An antibody Fv against the C-terminal domain of an ATP synthase alpha subunit

A leucine on a loop of the target meets two aromatic rings and an asparagine from the antibody's heavy chain. It lies in a largely helical site on an ATP synthase alpha subunit C-terminal domain-containing protein from a Verrucomicrobiota bacterium. Every structure and binding outcome here is computed, not measured.

Target sequence: MEEQVAVMWAMQNGYLDAVPVDRVKEYQLKLQDWLQTRKTALLGAIREKKELDKDLESQLKAALDEFKTTWR

Starting Fv: VH: EVQLVESGAEVKKPGASVKVSCKASGYTEGIHFITWVRQAPGQGLEWMGWIIQQYDFKNYAQRLQGRVTMTTDTSTSTAYMELRSLRSDDTAVYYCARFYYYGGGGKLKLKVPWGQGTLVTVSS VL: DIQMTQSPSSLSASVGDRVTITCRASQSISSFLNWYQQKPGKAPKLLISAASYLQSGVPSRFSGSGSGTDFTLTISSLQPDDFATYYCQQTFDPDRTFGQGTKLEIK

Predicted complex (target, then binder):
């Protein structure tokens, strides 16, 4: 659940817009995997809160910006 | 492509509630990000909130906290927006939109279809 | 919380003109800004996401630029189909507010 929420949030906020259309699915899967490995506390907080407040959205932005630096 | 059809126009008294439906047809598989936006006559757009289909996961506009509920019914591919304690300044056209990725051959593109809008008039 | 101010509120232009519409945020929103087009009696249409990314099916005469607090939507050569109202929307905060709109009319 929480990984899919993060990916859907990224989608709505344009993080996938620069990704070539034939790589969007790869991006989504790698992002999910990376979050589960590197951002377990963030994902746990999303699961518990069941909404994205300003603090969680700030943490999501930071995580997505970090992932972007690893994307080829 | 997904098409969205909203429920018909409604006339309500102050203090009542309204529930607008937004039914999707076509490709309805997967997870859709659903947003609601309203527009008072002659005015600009106002964001109301969003919900993710199949999850009880959503955010509402601060101005509407406590008065709005957004839900989905995945068996009918329908999203709902309920606004309670209606006031005359809730008179508006209510729009739904869905954000999703779709495409053949493994190529996915973002699609953002909109409903046709539902006029809700609140008058005494 | 974050106020979005568009300028101008309305303008008249002729087919072929270059048109620029601006949007200013009350605080930095990085590049978390969308542009929408709305024709009378119709639902809005997403044109541009993340300040500069043109959506599929949107003509290339549309472009967006800006970061921080100041953003522009440009139509390089205005066509009859472009007469509409344009809205910016910040997506930086959970409360995703719109600007008040810019009405583009034919001269």
């Amino acid at each position: 659940m929480e990984e899919q929420v993060a990916v859907m949030w990224a989608m709505q906020n344009g993080y996938l817009d620069a990704v070539p259309v034939d790589r969007v699915k790869e991006y989504q899967l790698k992002l999910q995997d990376w979050l589960q490995t590197r951002k377990t506390a963030l994902l746990g907080a999303i699961r518990e809160k069941k909404e994205l407040d300003k603090d969680l959205e700030s943490q999501l932005k930071a995580a997505l910006d970090e992932f972007k630096t690893t994307w080829r | 492509e997904v098409q969205l059809v909203e429920s018909g126009a409604e006339v309500k008294k102050p203090g009542a509630s309204v529930k607008v439906s937004c039914k999707a047809s076509g490709y309805t598989e997967g997870i859709h990000f659903i947003t609601w936006v309203r527009q008072a006559p002659g005015q600009g757009l106002e964001w109301m909130g969003w919900i993710i289909q199949q999850y009880d996961f959503k955010n509402y506009a601060q101005r509407l906290q406590g008065r709005v509920t957004m839900t989905t019914d995945t068996s009918t591919s329908t999203a709902y927006m309920e606004l309670r304690s209606l006031r005359s300044d809730d008179t508006a056209v209510y729009y739904c939109a869905r954000f999703y990725y779709y495409g053949g051959g493994g190529k996915l593109k973002l699609k953002v279809p909109w409903g046709q809008g539902t006029l809700v008039t609140v008058s005494s | 919380d974050i106020q979005m101010t568009q300028s101008p509120s309305s303008l008249s232009a002729s087919v072929g003109d270059r048109v620029t519409i601006t949007c200013r945020a009350s605080q930095s929103i990085s590049s978390f800004l969308n542009w929408y087009q709305q024709k009378p009696g119709k639902a809005p249409k997403l044109l541009i996401s993340a300040a500069s990314y043109l959506q599929s099916g949107v003509p290339s005469r549309f472009s967006g630029s800006g970061s921080g607090t100041d953003f522009t939507l440009t139509i390089s050569s205005l066509q009859p189909d472009d007469f509409a109202t344009y809205y910016c929307q910040q997506t930086f905060d959970p409360d995703r507010t719109f600007g008040q709109g810019t009405k583009l009319e034919i001269k």

Binder residues carry H: for the heavy chain or L: for the light chain, while target residues, such as that leucine, L52, have no prefix. Numbering runs sequentially along each chain, without an antibody numbering scheme. Each variant is compared with the template, the best design so far.

1. Think of P to Q at position L:94 as a large downgrade to predicted binding. The CDR-L3 proline rests against D53, K54 and E57, whereas the glutamine variant has no reliable pose. The rigid ring may both fit this surface and hold its own loop in shape. The template stays.

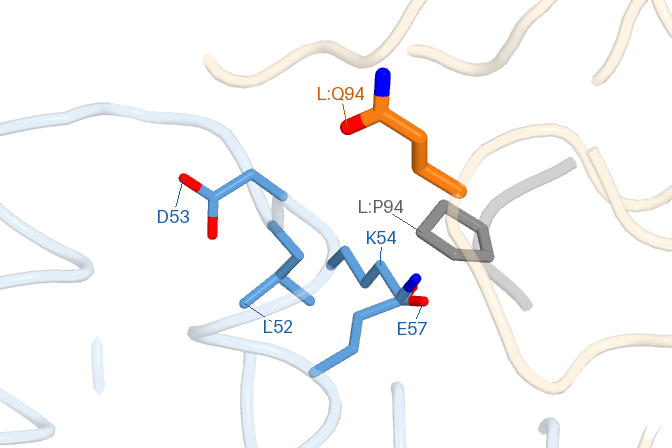
P to Q at L:94 near L52, D53, K54 and E57, with the old side chain gray, the new one orange and target residues blue. Each close-up shows one of several predicted models, with close polar atoms joined by dashes; a bond that most other predictions lack is treated as absent in the text.

2. H to R at position H:32, together with D to E at H:56, likely disfavors complex formation. The original residues only graze M8 and K50, respectively, and the variant cannot be placed with confidence. Such faint contacts do not explain the loss, and neither replacement is kept.

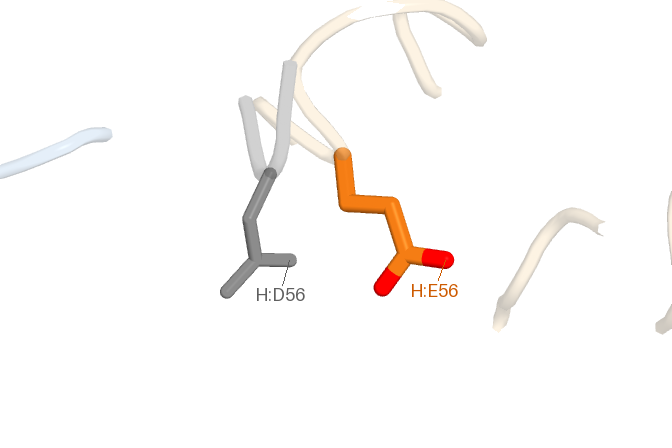
D to E at H:56, with no target residue close enough to draw.

3. With Y to S at position H:55 and G to A at H:106, predicted binding weakens. The CDR-H2 tyrosine lies against M1 and Q4 and hydrogen-bonds to Q4; the CDR-H3 glycine just brushes V21 and D22. No dependable pose emerges. Serine may cover too little surface, or alanine may restrict the loop, but the pair leaves this open. Both are dropped.

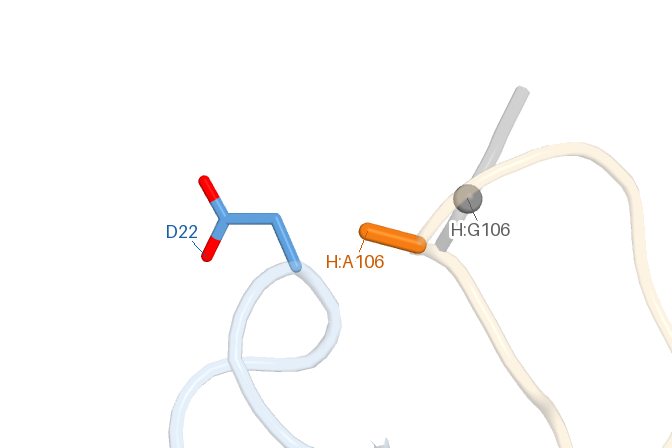
G to A at H:106, beside D22.

4. With I to L at position H:31 and L to K at H:110, the modelled grip on the target tightens greatly. H:L31 touches Q4 and M8, as isoleucine did. H:K110 trades a nonpolar contact with M11 for a salt bridge to D17, while H:Y101 loses L16. The new charge pair is a plausible source of the gain, though neither replacement is tested alone. This variant becomes the template.

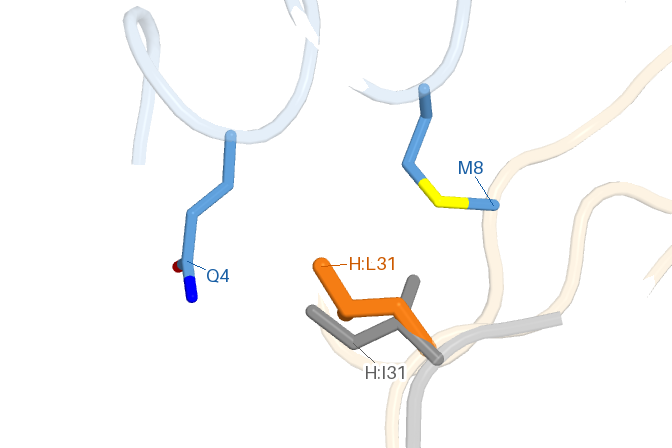
I to L at H:31, beside Q4 and M8.

5. With L to I at position H:108, the predicted association seems to deteriorate. Both side chains meet V24 and K25, but the backbone-to-backbone hydrogen bond with V21 disappears. H:K109 also leaves V21 and H:Y55 stops packing against Q4, although H:Y101 gains a hydrogen bond to the M11 backbone. Isoleucine branches closer to the main chain, which may disturb the loop's fit. Leucine stays.

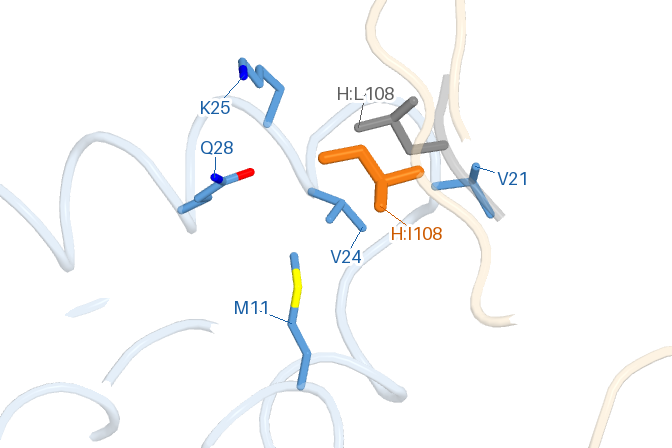
L to I at H:108, among M11, V21, V24, K25 and Q28.

6. Think of Y to R at position H:55 as neutral for predicted binding. Arginine keeps a hydrogen bond to Q4 and lies against V5 instead of M1 and Q4; elsewhere, the salt bridge from L:R96 to E57 is lost. A long side chain can apparently stand in for the ring here. The template is unchanged.

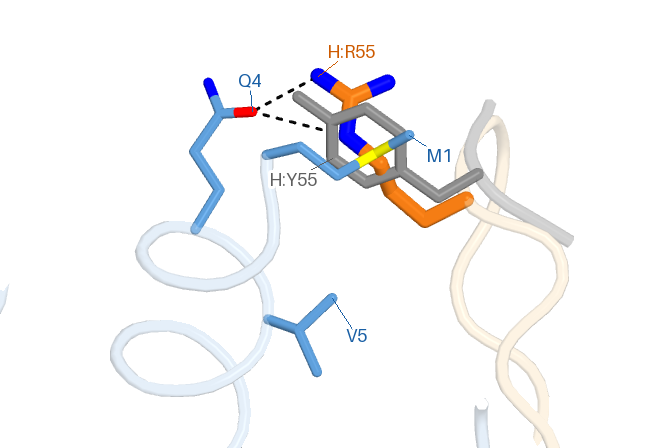
Y to R at H:55, near M1, Q4 and V5.

7. F to Y at position H:33 likely disfavors complex formation, and strongly. This CDR-H1 ring still contacts M8 and Q12, and H:I52 gains M8. CDR-H3 suffers, however: H:Y101 loses V24, and H:L108 loses both K25 and its backbone bond to V21. The added hydroxyl may be hard to accommodate against the helix, shifting the binder. Tyrosine is not carried forward.

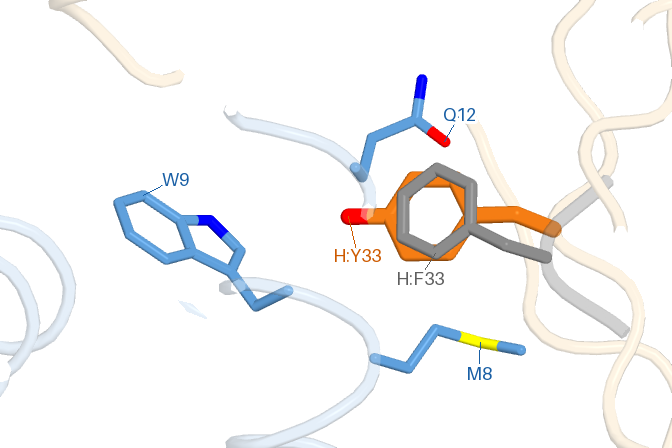
F to Y at H:33, near M8, W9 and Q12.

8. With Y to F at position H:55 and Y to L at H:101, predicted binding improves. H:F55 gives up the hydrogen bond to Q4 but adds V5 to its contacts with M1 and Q4. H:L101 retains M11 and V24, and H:K110 now reaches M11. Both replacements remove a hydroxyl beside largely nonpolar surface, which may suit it, though their shares cannot be separated. Both enter the template.

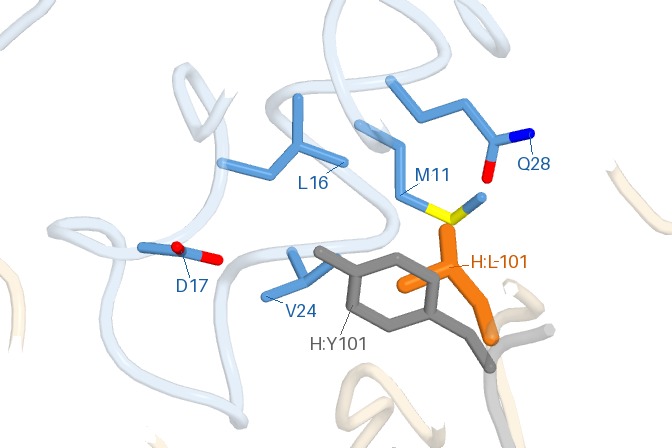
Y to L at H:101, among M11, L16, D17, V24 and Q28.

9. With F to M at position H:99 and K to W at H:110, the computed grip loosens. Methionine preserves the contacts with M11 and Q12. Tryptophan spreads over M11, L16 and D17 but cannot form lysine's salt bridge. L:Q55 also loses its hydrogen bond to D17, and H:L101 leaves V24. Despite added packing elsewhere, depriving D17 of polar partners may be the cost. The template stands.

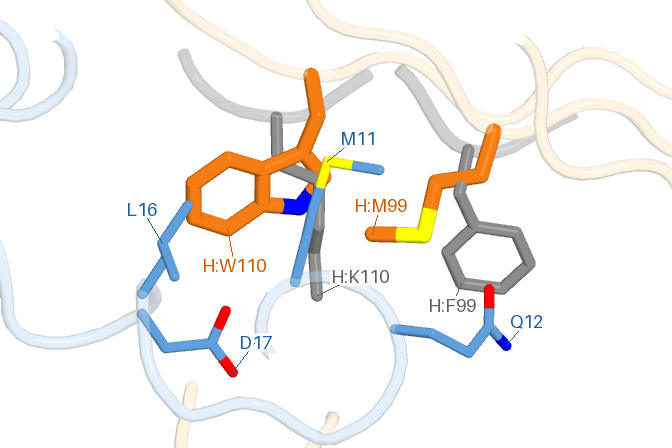
K to W at H:110 and F to M at H:99, near M11, Q12, L16 and D17.

10. With K to R at position H:107 and R to W at L:96, the predicted association seems to deteriorate sharply. In the template, H:K107 lies against V21 and D22, while L:R96 hydrogen-bonds to N13 and pairs with E57. The variant finds no convincing pose. Tryptophan cannot supply that charge, though either replacement could contribute. Neither is retained.

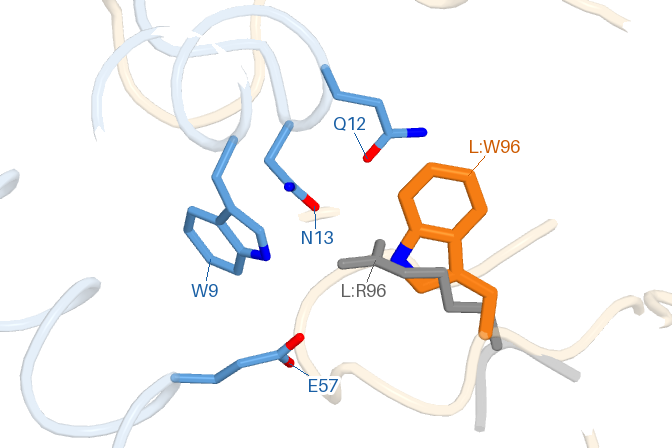
R to W at L:96, laid onto the template's pose near W9, Q12, N13 and E57.

11. Think of F to G at position H:57 with N to D at H:59 as a major downgrade to predicted binding. H:F57 nestles among V5, I46, K50, E51 and L52, and H:N59 hydrogen-bonds to the L52 backbone. The variant's pose is uncertain. Glycine removes the ring, and aspartate lacks asparagine's hydrogen-bond donor, so both plausibly hurt. The template stays.

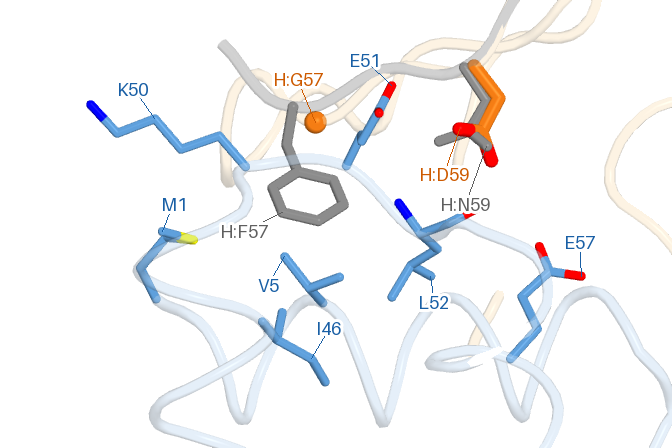
F to G at H:57 and N to D at H:59, laid onto the template's pose near M1, V5, I46, K50, E51, L52 and E57.

12. R to T at position L:96 likely disfavors complex formation by a wide margin. Again no trustworthy pose appears, this time from a lone replacement. Threonine is short and, like tryptophan, uncharged, suggesting that arginine's reach and charge are needed to engage N13 and E57. Arginine remains.

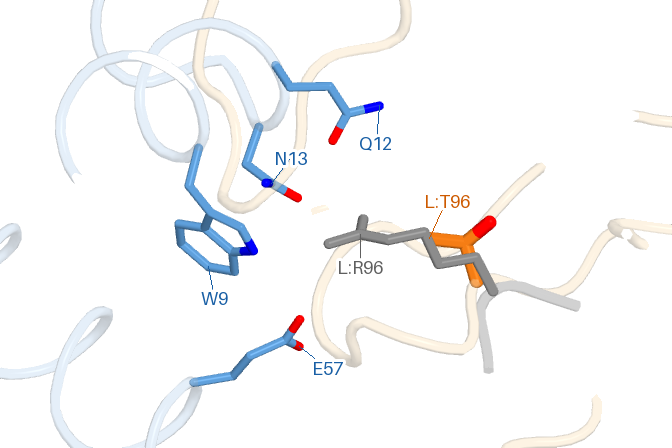
R to T at L:96, laid onto the template's pose near W9, Q12, N13 and E57.

13. With F to L at position H:33, predicted binding improves. In the current template phenylalanine touches only Q12, whereas leucine reaches M8 too. New packing also joins H:I52 to M8, H:N59 to L52 and L:F32 to N13. Taken with the tyrosine result, this suggests that a smaller nonpolar side chain lets the binder settle against the helix. This variant becomes the template.

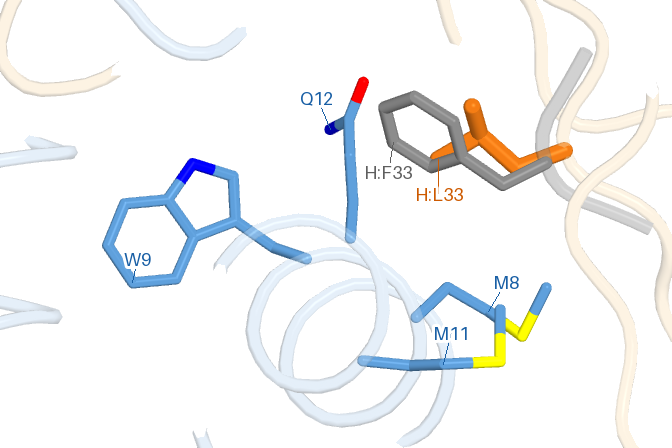
F to L at H:33, near M8, W9, M11 and Q12.

14. With K to R at position H:107 and L to F at H:108, the modelled grip loosens markedly. Arginine makes no lasting target contact. Phenylalanine keeps V24 but abandons K25 and the V21 backbone bond for M11 and L16, while H:L101 loses M11, L16 and V24. The ring appears to displace H:L101, and new contacts from H:F55, H:Y100 and H:Y102 evidently do not compensate. Blame cannot be assigned to one replacement, and both are dropped.

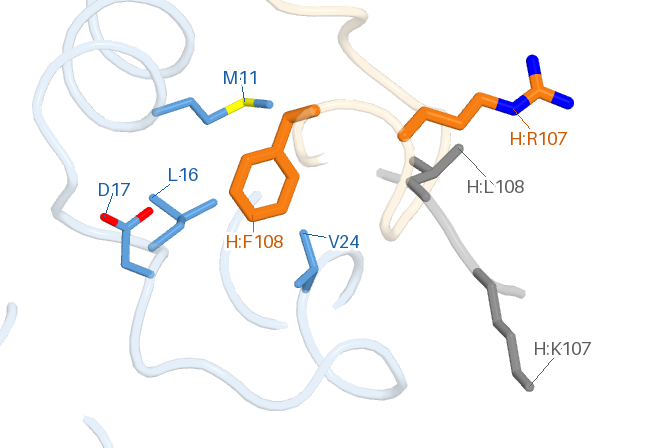
L to F at H:108 and K to R at H:107, with the template laid onto the new pose near M11, L16, D17 and V24.

15. With L to W at position H:101 and K to R at H:107, the predicted association seems to deteriorate. Tryptophan adds Q28 to leucine's contacts with M11, L16 and V24. Arginine keeps D22 but loses V21, and L:R96 loses its hydrogen bond to N13. The bulkier ring may shift the interface, but arginine at H:107, never tried alone, could equally be responsible. The template stays.

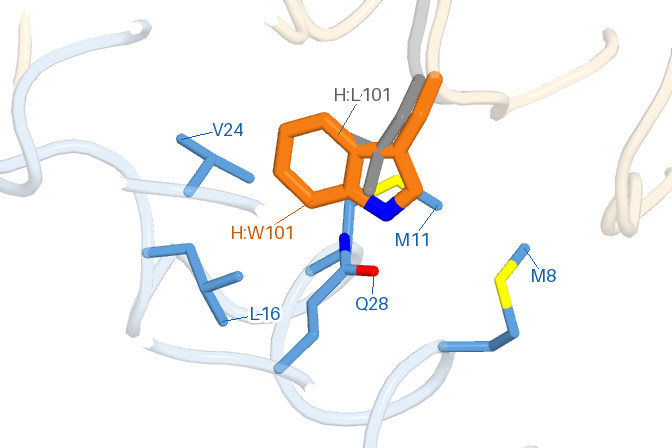
L to W at H:101, among M8, M11, L16, V24 and Q28.

The best design overall is variant 13, which has a confidently modelled interface and is predicted to bind far better than the start. It carries H:L31, H:L33, H:F55, H:L101 and H:K110, with the light chain unchanged.

Final Fv: VH: EVQLVESGAEVKKPGASVKVSCKASGYTEGLHLITWVRQAPGQGLEWMGWIIQQFDFKNYAQRLQGRVTMTTDTSTSTAYMELRSLRSDDTAVYYCARFYLYGGGGKLKKKVPWGQGTLVTVSS VL: DIQMTQSPSSLSASVGDRVTITCRASQSISSFLNWYQQKPGKAPKLLISAASYLQSGVPSRFSGSGSGTDFTLTISSLQPDDFATYYCQQTFDPDRTFGQGTKLEIK

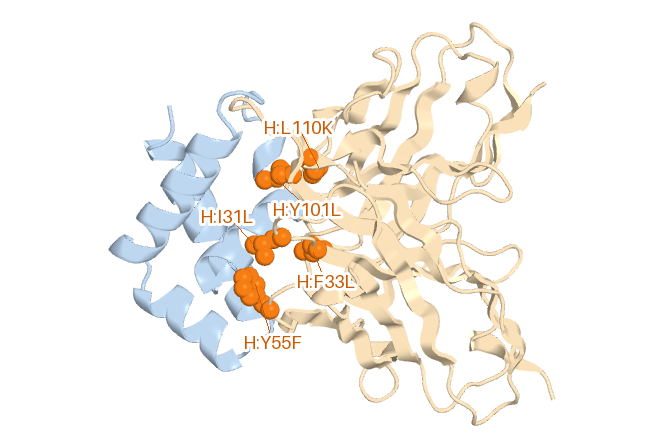
The final complex, with the target pale blue, the binder pale orange and side chains that differ from the start as orange spheres.

For this target, the predictions favor moderately sized nonpolar side chains against the helices: leucine at H:33 for M8 and Q12, and at H:108 for V24 and K25, with its backbone bonded to V21. Leucines at H:31 and H:101 and phenylalanine at H:55 fit this picture, though each arrives in a pair, and H:55 also tolerates arginine. Around L52, the models favor keeping H:F57 and H:N59.

The acidic residues appear to want positive partners, H:K110 for D17 and L:R96 for E57 and its neighbor on the surface, N13, with proline retained at L:94. The predictions argue against tyrosine at H:33, isoleucine at H:108 and an uncharged residue at L:96. On evidence from paired replacements only, they also discourage arginine at H:107 and bulkier rings at H:101, H:108 and H:110, even when those rings touch more of the target.